# Designing a nanobody against a GTPase from Oxalicibacterium faecigallinarum

Target: MIPTTLVTGSSSFHRDTAILSQLDPALHTAIILEGLSDGRDVFPSPDVSRIQLHRIAAGCMCCTGNLVMRVTLNRLLRSKPDRLFISVANDLHLAQLRDVLMAPPYDQYLNLTDDLRLP

Starting nanobody, numbered sequentially along the chain: QVQLVESGGGLVQAGGSLRLSCAASGSTSGISLMGWYRQAPGKQRDFLAVINRYGLKLYADSVKGRFTISRDNAKNTAYLQMNSLKVEDTAVYYCAAAIITGGYHDYWGQGTQVTVSS

The predicted pose of the binder on its target:
């Protein structure tokens, strides 16, 4: 099962930095980022690293039964990553997101770890 | 608590080199990320480089190719090798460390002055 960590709070820069602190370059790591890039991309280019980066528009992670999130998860699970980080810009629907990740079919693939909650 | 002490700053001629050191003490086993920043008078603090515990390094574009970050985990020390220094590199250089376990916490050193003369 894939260790999966939700990263919440603070700014997008601090959430990106927190993920970077946990990155093992020997692993295939998938990262889902909520929100648009501000032009300061801190992650290595995907074509020279073992990182899969997926961006979801702000607010789209929770809408319409989490449809955008489910499509993104289904695509990234086909590549069988070793590690998953999900950066959440808004924690208002965090419980709903956790319910999706802990329910079928994702409960067969994902193992939720303790959240990285940034102040 | 973590304390960070920078050393190695000083006056250097343009084109020269300096090596900065940042020694961490205290509860250092949780340090996930170490990095270097700088602040020139009247400017915002700028990111320069970070290194995580696995040796993954990231650099600001402005210093890529001239600066090298490294880390000695046994000594809890990070280094910044600065080559081909320019007058515009004149700043106070700050070490930072991040601990992620039990929540995000960052710690900063007091800074060390680097002055590059022409």
């Amino acid at each position: 099962m894939i260790p999966t960590t939700l990263v919440t709070g603070s700014s997008s820069f601090h959430r990106d930095t927190a993920i970077l602190s946990q990155l093992d370059p020997a692993l295939h790591t998938a990262i889902i980022l909520e929100g648009l890039s501000d032009g300061r991309d801190v992650f290595p280019s995907p074509d020279v690293s073992r990182i899969q980066l997926h961006r979801i528009a702000a607010g789209c992670m929770c809408c319409t039964g989490n449809l955008v999130m489910r499509v993104t998860l289904n695509r990234l699970l086909r590549s069988k990553p070793d590690r998953l980080f999900i950066s959440v810009a808004n924690d208002l629907h965090l419980a709903q997101l956790r319910d999706v990740l802990m329910a079928p079919p994702y409960d067969q693939y994902l193992n939720l770890t303790d959240d990285l909650r940034l102040p | 608590q973590v304390q960070l002490v920078e050393s190695g700053g000083g006056l250097v001629q343009a084109g020269g080199s300096l090596r900065l050191s940042c020694a961490a003490s205290g509860s250092t086993s949780g340090i996930s990320l170490m990095g270097w920043y700088r602040q020139a008078p009247g400017k915002q603090r700028d990111f320069l480089a970070v290194i995580n515990r696995y040796g993954l390094k990231l650099y600001a574009d402005s210093v890529k190719g001239r600066f090298t970050i490294s880390r000695d985990n046994a000594k809890n020390t990070a280094y910044l090798q600065m080559n081909s220094l320019k007058v515009e590199d004149t700043a106070v250089y700050y070490c930072a460390a991040a601990i992620i376990t039990g929540g995000y916490h960052d710690y900063w050193g007091q800074g060390t002055q680097v002055t590059v003369s022409s």

All structures and binding effects here are computed, not measured.

## Valine 50 to threonine, asparagine 52 to serine, leucine 56 to glutamine, leucine 58 to phenylalanine

Following these mutations, the binder is predicted to bind far less tightly than the starting design, which remains the incumbent. All four original CDR2 residues reach target Leu20 or Leu23, and binder Asn52 hydrogen-bonds to both backbones. The candidate has no reliable pose, perhaps because polar replacements suit this hydrophobic patch poorly.

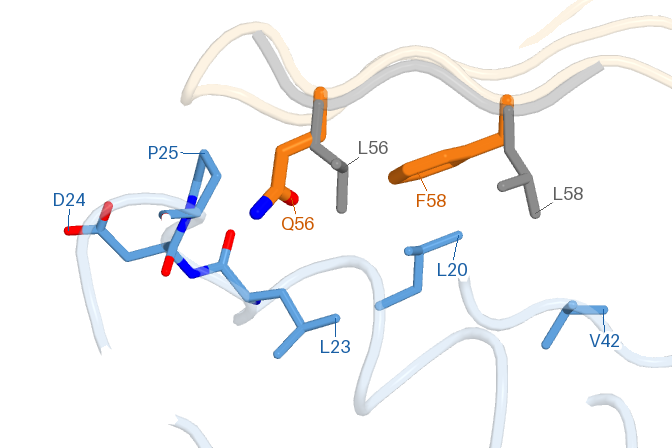
Leucine 58 to phenylalanine and leucine 56 to glutamine, overlaid on the earlier pose near target Leu20, Leu23 and Val42 (old side chains gray, new orange, target blue). Dashes in these pictures mark polar contacts in a single prediction; the text counts only contacts that most of the models share.

## Glycine 30 to arginine

The arginine form is predicted to grip more tightly and becomes the incumbent. The pose shifts, but neither residue at this CDR1 position steadily touches the target, so contacts do not explain the gain.

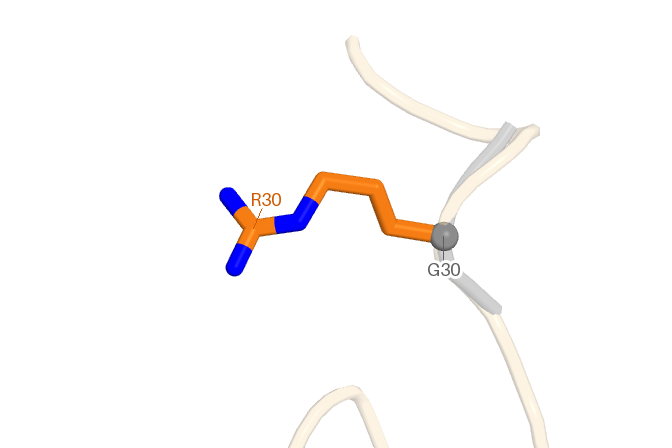
Glycine 30 to arginine in the new pose, with no target residue close enough to draw.

## Lysine 57 to threonine, leucine 58 to methionine

This pair is predicted to be highly beneficial and is carried forward. Binder Leu58 rested on target Leu20, whereas Met58 reaches Phe13, Asp16, Thr17, Arg40 and Val42. Binder Thr57 only grazes the target, while Tyr59 and Asp61 gain backbone hydrogen bonds to target Asp41 and Gly39. Flexible methionine may fit this surface better, though the mutations share the credit.

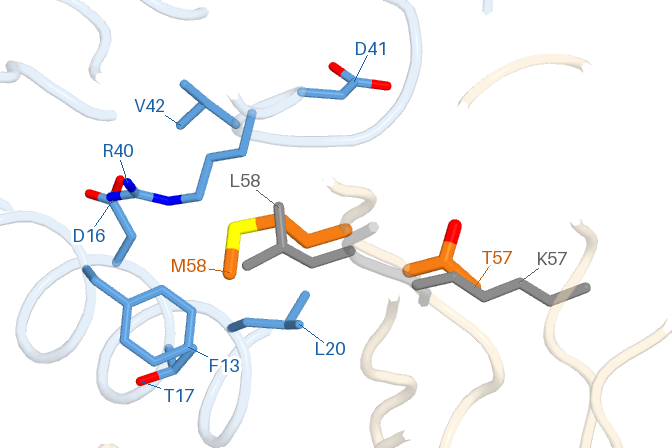
Leucine 58 to methionine and lysine 57 to threonine, near target Phe13, Asp16, Thr17 and Val42.

## Isoleucine 100 to aspartate

By the model's reckoning, this variant is about as good as the incumbent, which stays. Both CDR3 side chains merely brush target Ser21, which probably explains why a charge is tolerated.

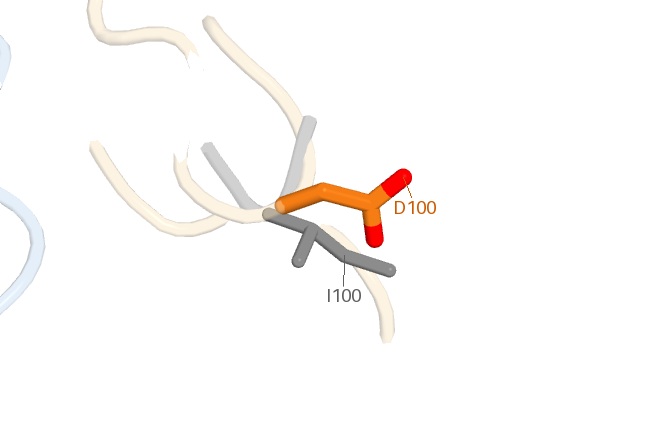
Isoleucine 100 to aspartate, with no target residue close enough to draw.

## Arginine 53 to histidine, tyrosine 54 to histidine, leucine 56 to arginine, tyrosine 59 to tryptophan

The computed verdict is a large loss. In the incumbent, Tyr54 covers target Leu23, Asp24 and Pro25, and Leu56 lies against Leu23, Pro25 and Pro44. The candidate finds no dependable pose. A charged residue 56 among nonpolar neighbors is one plausible cause.

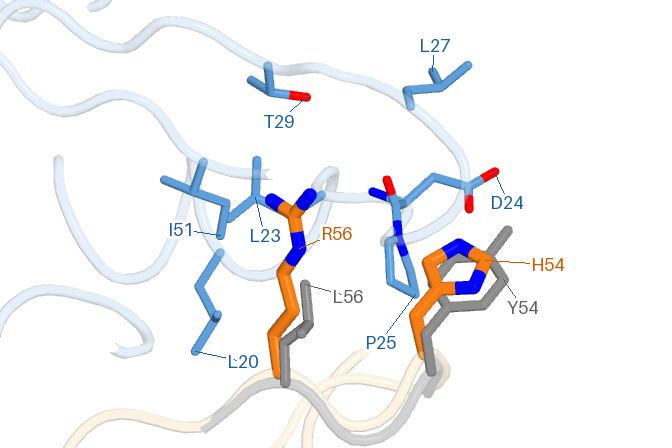
Leucine 56 to arginine and tyrosine 54 to histidine, overlaid on the earlier pose near target Leu23, Asp24 and Pro25.

## Arginine 53 to lysine, tyrosine 54 to phenylalanine, glycine 102 to arginine, tyrosine 104 to arginine

With these mutations, the binder is expected to bind about as tightly as the incumbent, which is retained. Binder Phe54 keeps tyrosine's contacts, suggesting the hydroxyl is dispensable. Binder Arg102 gains a salt bridge to target Asp114, and Arg104 trades hydrogen bonds with target Ser10 and Pro119 for bonds with His14 and Thr17. Losses around binder Met58 and Tyr59 may offset these gains.

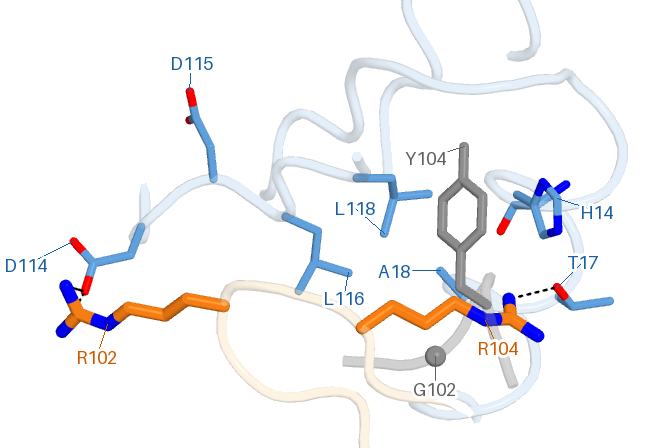
Tyrosine 104 to arginine and glycine 102 to arginine in the new pose, near target His14, Thr17 and Asp114.

## Serine 32 to glutamine, asparagine 52 to tyrosine, tyrosine 54 to asparagine, threonine 101 to leucine

This form is predicted to grip far less tightly and is dropped. No convincing pose emerges. Losing both binder Asn52's hydrogen bonds to the target backbone and the ring at 54 may leave CDR2 unanchored.

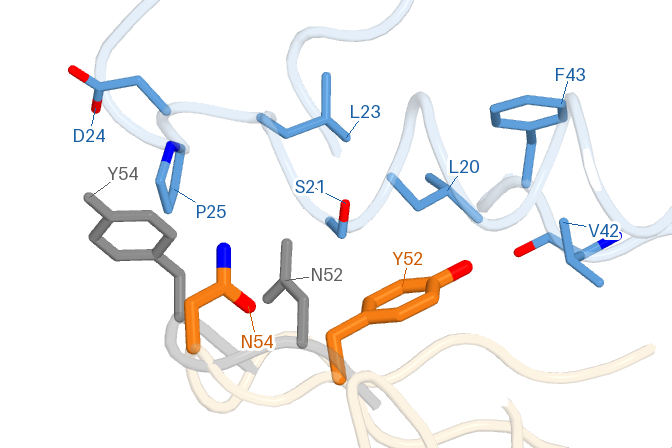
Asparagine 52 to tyrosine and tyrosine 54 to asparagine, near target Leu20, Leu23 and Pro25.

## Tyrosine 54 to tryptophan, threonine 57 to aspartate, tyrosine 59 to glutamate, glycine 103 to arginine

Applied to the incumbent, this set is predicted to be detrimental and is not kept. Binder Trp54 retains the ring's contacts and adds target Gln22, but positions 59 and 103 lose backbone hydrogen bonds to target Asp41 and Thr17. Placing glutamate near Asp41 may also bring repulsion.

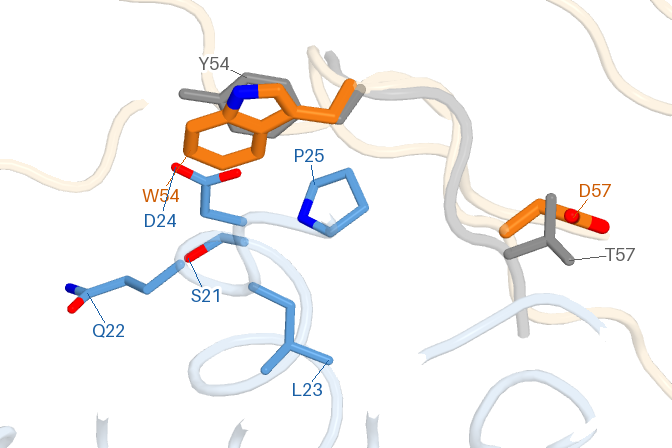
Tyrosine 54 to tryptophan and threonine 57 to aspartate, with target Gln22 through Pro25.

## Tyrosine 54 to leucine

The model rates this variant far weaker than the incumbent. Leucine keeps target Asp24 but loses Leu23 and Pro25, and the pose shifts. Hydrophobicity alone seems insufficient here, since a flat ring can lie against proline as a branched chain cannot.

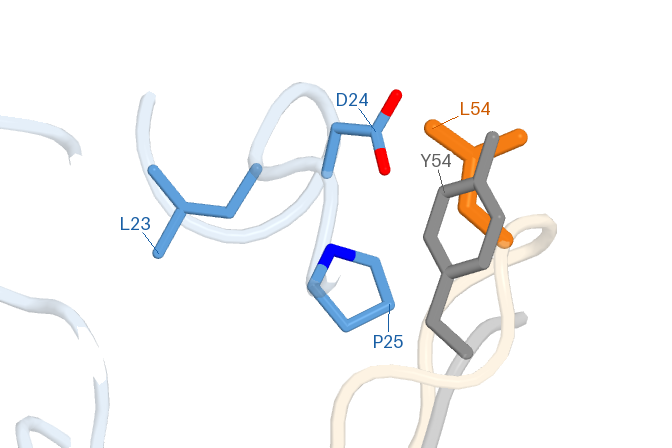
Tyrosine 54 to leucine, near target Leu23, Asp24 and Pro25.

## Leucine 33 to tyrosine

The predicted verdict is a large loss, so leucine stays. This CDR1 residue nestles against Thr17, Leu20 and Ser21 on a target helix. Tyrosine yields no reliable pose, probably because it is too bulky.

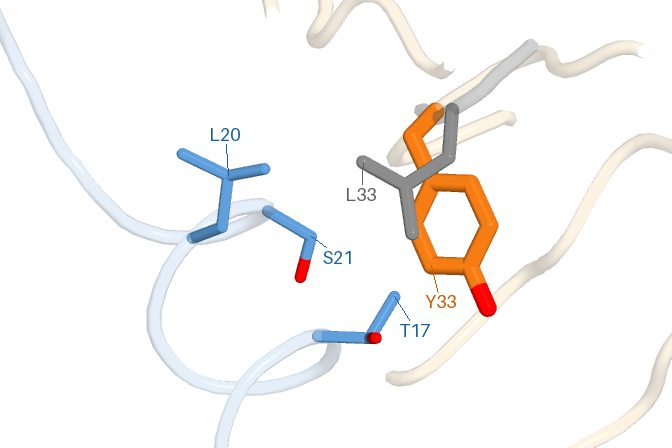
Leucine 33 to tyrosine, near target Thr17, Leu20 and Ser21.

## Leucine 33 to phenylalanine, tyrosine 54 to phenylalanine

Following this pair, the binder is predicted to bind far less tightly, and the incumbent stands. Again no pose is dependable. Since binder Phe54 kept its contacts earlier, suspicion falls on a ring at 33 crowding the target helix, even without a hydroxyl.

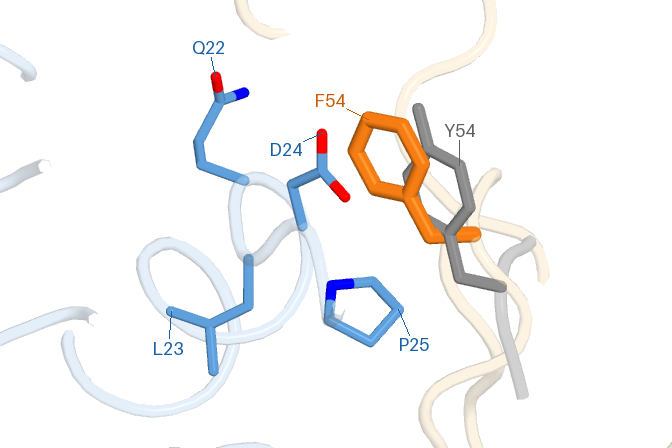
Tyrosine 54 to phenylalanine, near target Gln22 through Pro25.

## Methionine 58 to leucine, isoleucine 100 to valine

This form is computed to grip far less tightly and is set aside. Of methionine's target partners, leucine keeps only Val42, and the backbone bonds from binder Tyr59 and Asp61 disappear. Binder Val100 gives up only a marginal contact, making position 58 the likelier cause.

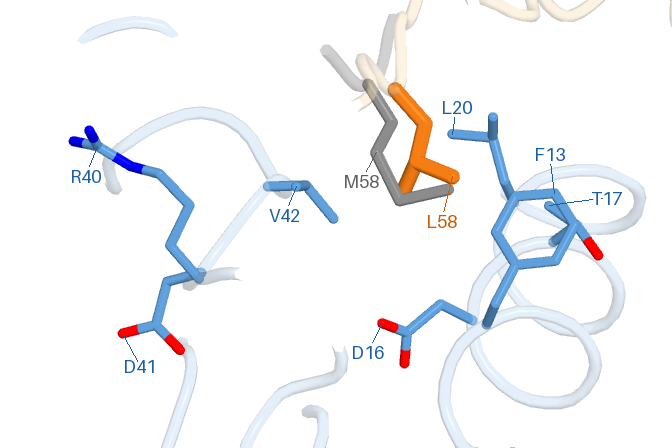
Methionine 58 to leucine, near target Phe13, Asp16, Thr17 and Val42.

## Tyrosine 54 to arginine, glycine 103 to asparagine

These mutations are predicted to be strongly detrimental and are discarded. Binder Arg54 forms a salt bridge with target Asp24 but abandons Leu23 and Pro25, while Asn103 loses the backbone bond to target Thr17. The pose shifts, and the charge pair apparently cannot compensate.

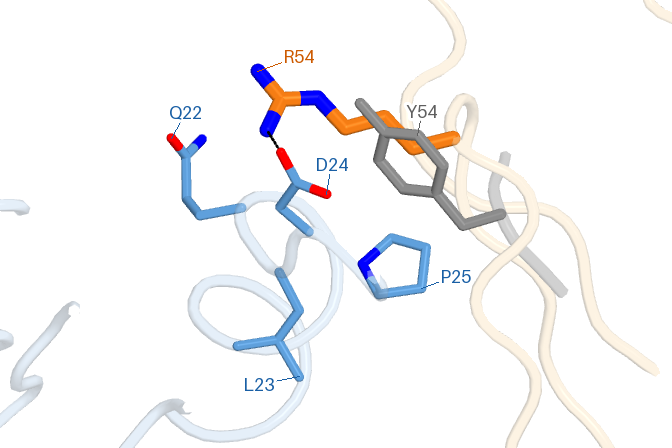
Tyrosine 54 to arginine, near target Leu23, Asp24 and Pro25.

## Serine 32 to asparagine, leucine 33 to aspartate, leucine 56 to serine, glycine 103 to serine

By the model's reckoning, this candidate is far weaker than the incumbent. It has no trustworthy pose. Making both leucines polar plausibly removes the hydrophobic cover from target Leu20, Leu23 and Pro25.

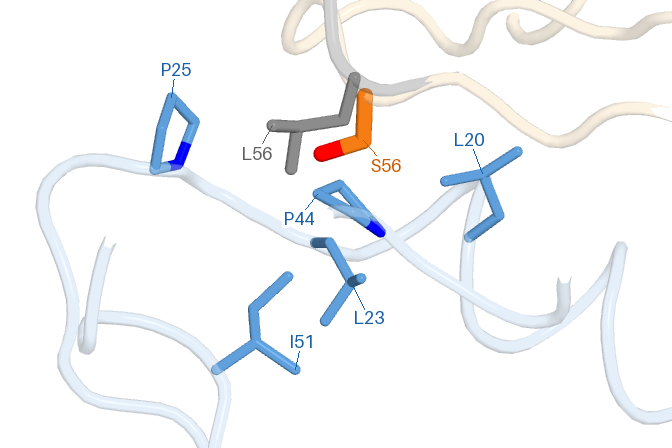
Leucine 56 to serine, overlaid on the earlier pose near target Leu23, Pro25 and Pro44.

## Glycine 103 to threonine, tyrosine 104 to arginine, histidine 105 to threonine, aspartate 106 to glutamate

The computed verdict is a gain, and this candidate becomes the incumbent. Binder Arg104 lies against target His14 and hydrogen-bonds to Thr17, a partner that position 103 gives up. The other three new residues make little or no contact. Binder Met58 exchanges target Phe13 for Leu20 and Phe43. Arginine also appeared in a neutral candidate, so it cannot take sole credit.

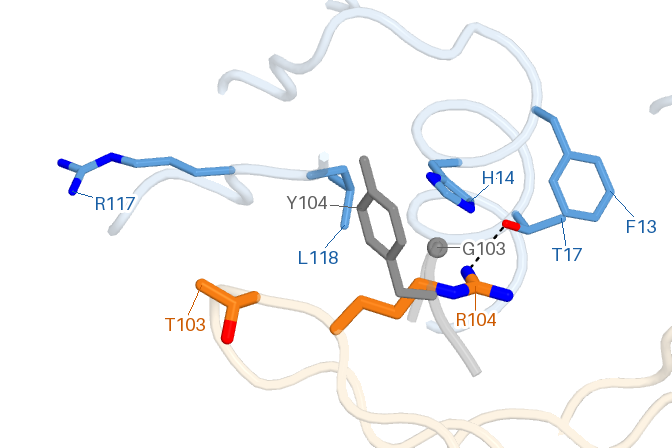
Tyrosine 104 to arginine and glycine 103 to threonine in the new pose, near target His14, Thr17 and Arg117.

## Asparagine 52 to glutamine, tyrosine 54 to alanine, methionine 58 to leucine, isoleucine 100 to valine

With these mutations, the binder is expected to bind far less tightly, leaving the incumbent in place. No reliable pose remains. Three CDR2 anchors change together: the amide that bonds to the target backbone lengthens, the ring vanishes and methionine's reach is lost. Their separate costs are unknown.

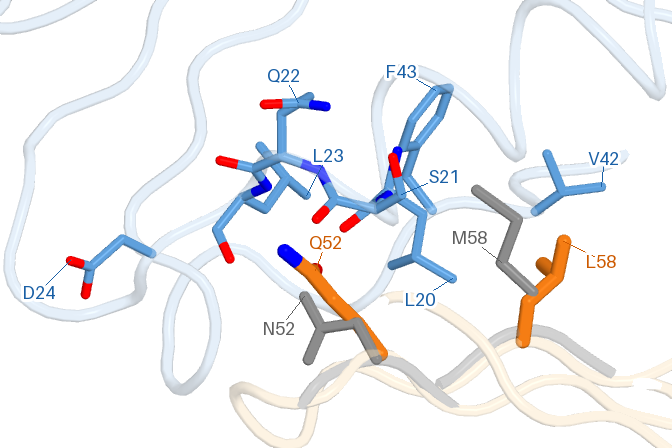
Methionine 58 to leucine and asparagine 52 to glutamine, overlaid on the earlier pose near target Leu20, Leu23 and Val42.

## Leucine 56 to tyrosine, threonine 57 to aspartate, glycine 102 to alanine, threonine 103 to serine

This form is predicted to grip far less tightly and is not adopted. Binder Tyr56 still reaches target Leu23 and Pro25, but Ala102 loses glycine's backbone bond to target Arg117, and Arg104 leaves target His14. A new salt bridge from binder Lys64 to target Asp41 apparently cannot repay the loosening of CDR3.

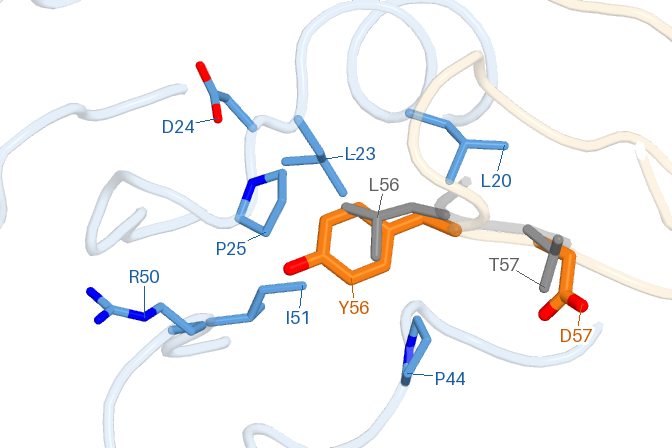
Leucine 56 to tyrosine and threonine 57 to aspartate, near target Leu23, Pro25 and Pro44.

## Tyrosine 54 to histidine, isoleucine 100 to valine

This pair is predicted to be roughly neutral, so the incumbent stays. Binder His54 loses target Leu23 but keeps a ring against Asp24 and Pro25. Binder Val100 retains target Ala18 and adds Ser21 and a backbone bond to Gln22, possibly balancing that loss.

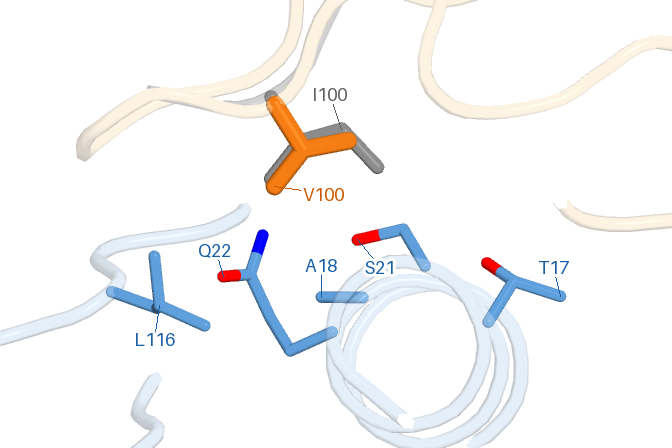
Isoleucine 100 to valine, near target Ala18, Ser21 and Gln22.

## The final design

The best design carries Arg30, Thr57, Met58, Thr103, Arg104, Thr105 and Glu106. It is predicted to bind far better than the start, with a confidently modelled interface.

Final sequence: QVQLVESGGGLVQAGGSLRLSCAASGSTSRISLMGWYRQAPGKQRDFLAVINRYGLTMYADSVKGRFTISRDNAKNTAYLQMNSLKVEDTAVYYCAAAIITGTRTEYWGQGTQVTVSS

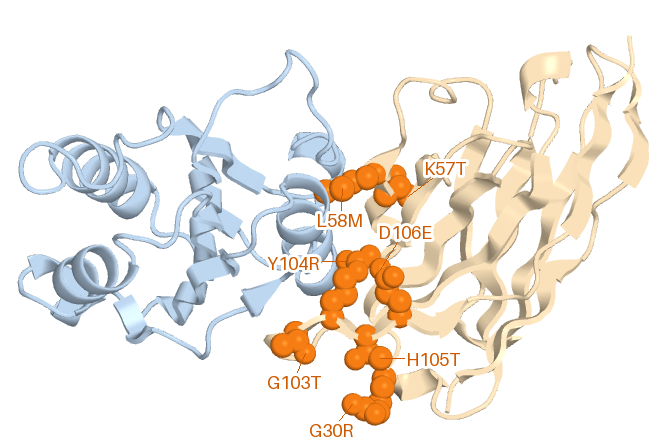
The final complex, with the target pale blue, the binder pale orange and the changed side chains as orange spheres.

## What this target wants

The predictions favor a binder that covers target Leu20 through Pro25. That means a compact hydrophobic Leu33 against the helix, Asn52 bonding to the Leu20 and Leu23 backbones, a ring at 54 over Pro25, and leucine at 56. They also favor flexible Met58 reaching target Asp16, Leu20, Val42 and Phe43. In CDR3, the favored arrangement has Gly102 bonding to the backbone of target Arg117, and Arg104 meeting His14 and Thr17. Binder position 100 is comparatively tolerant.

The predictions argue against rings at 33 and against losing the ring at 54, even for a salt bridge. Polar residues at 56, replacements for Asn52 and a return to leucine at 58 also accompany large predicted losses, although each was tested only alongside other mutations.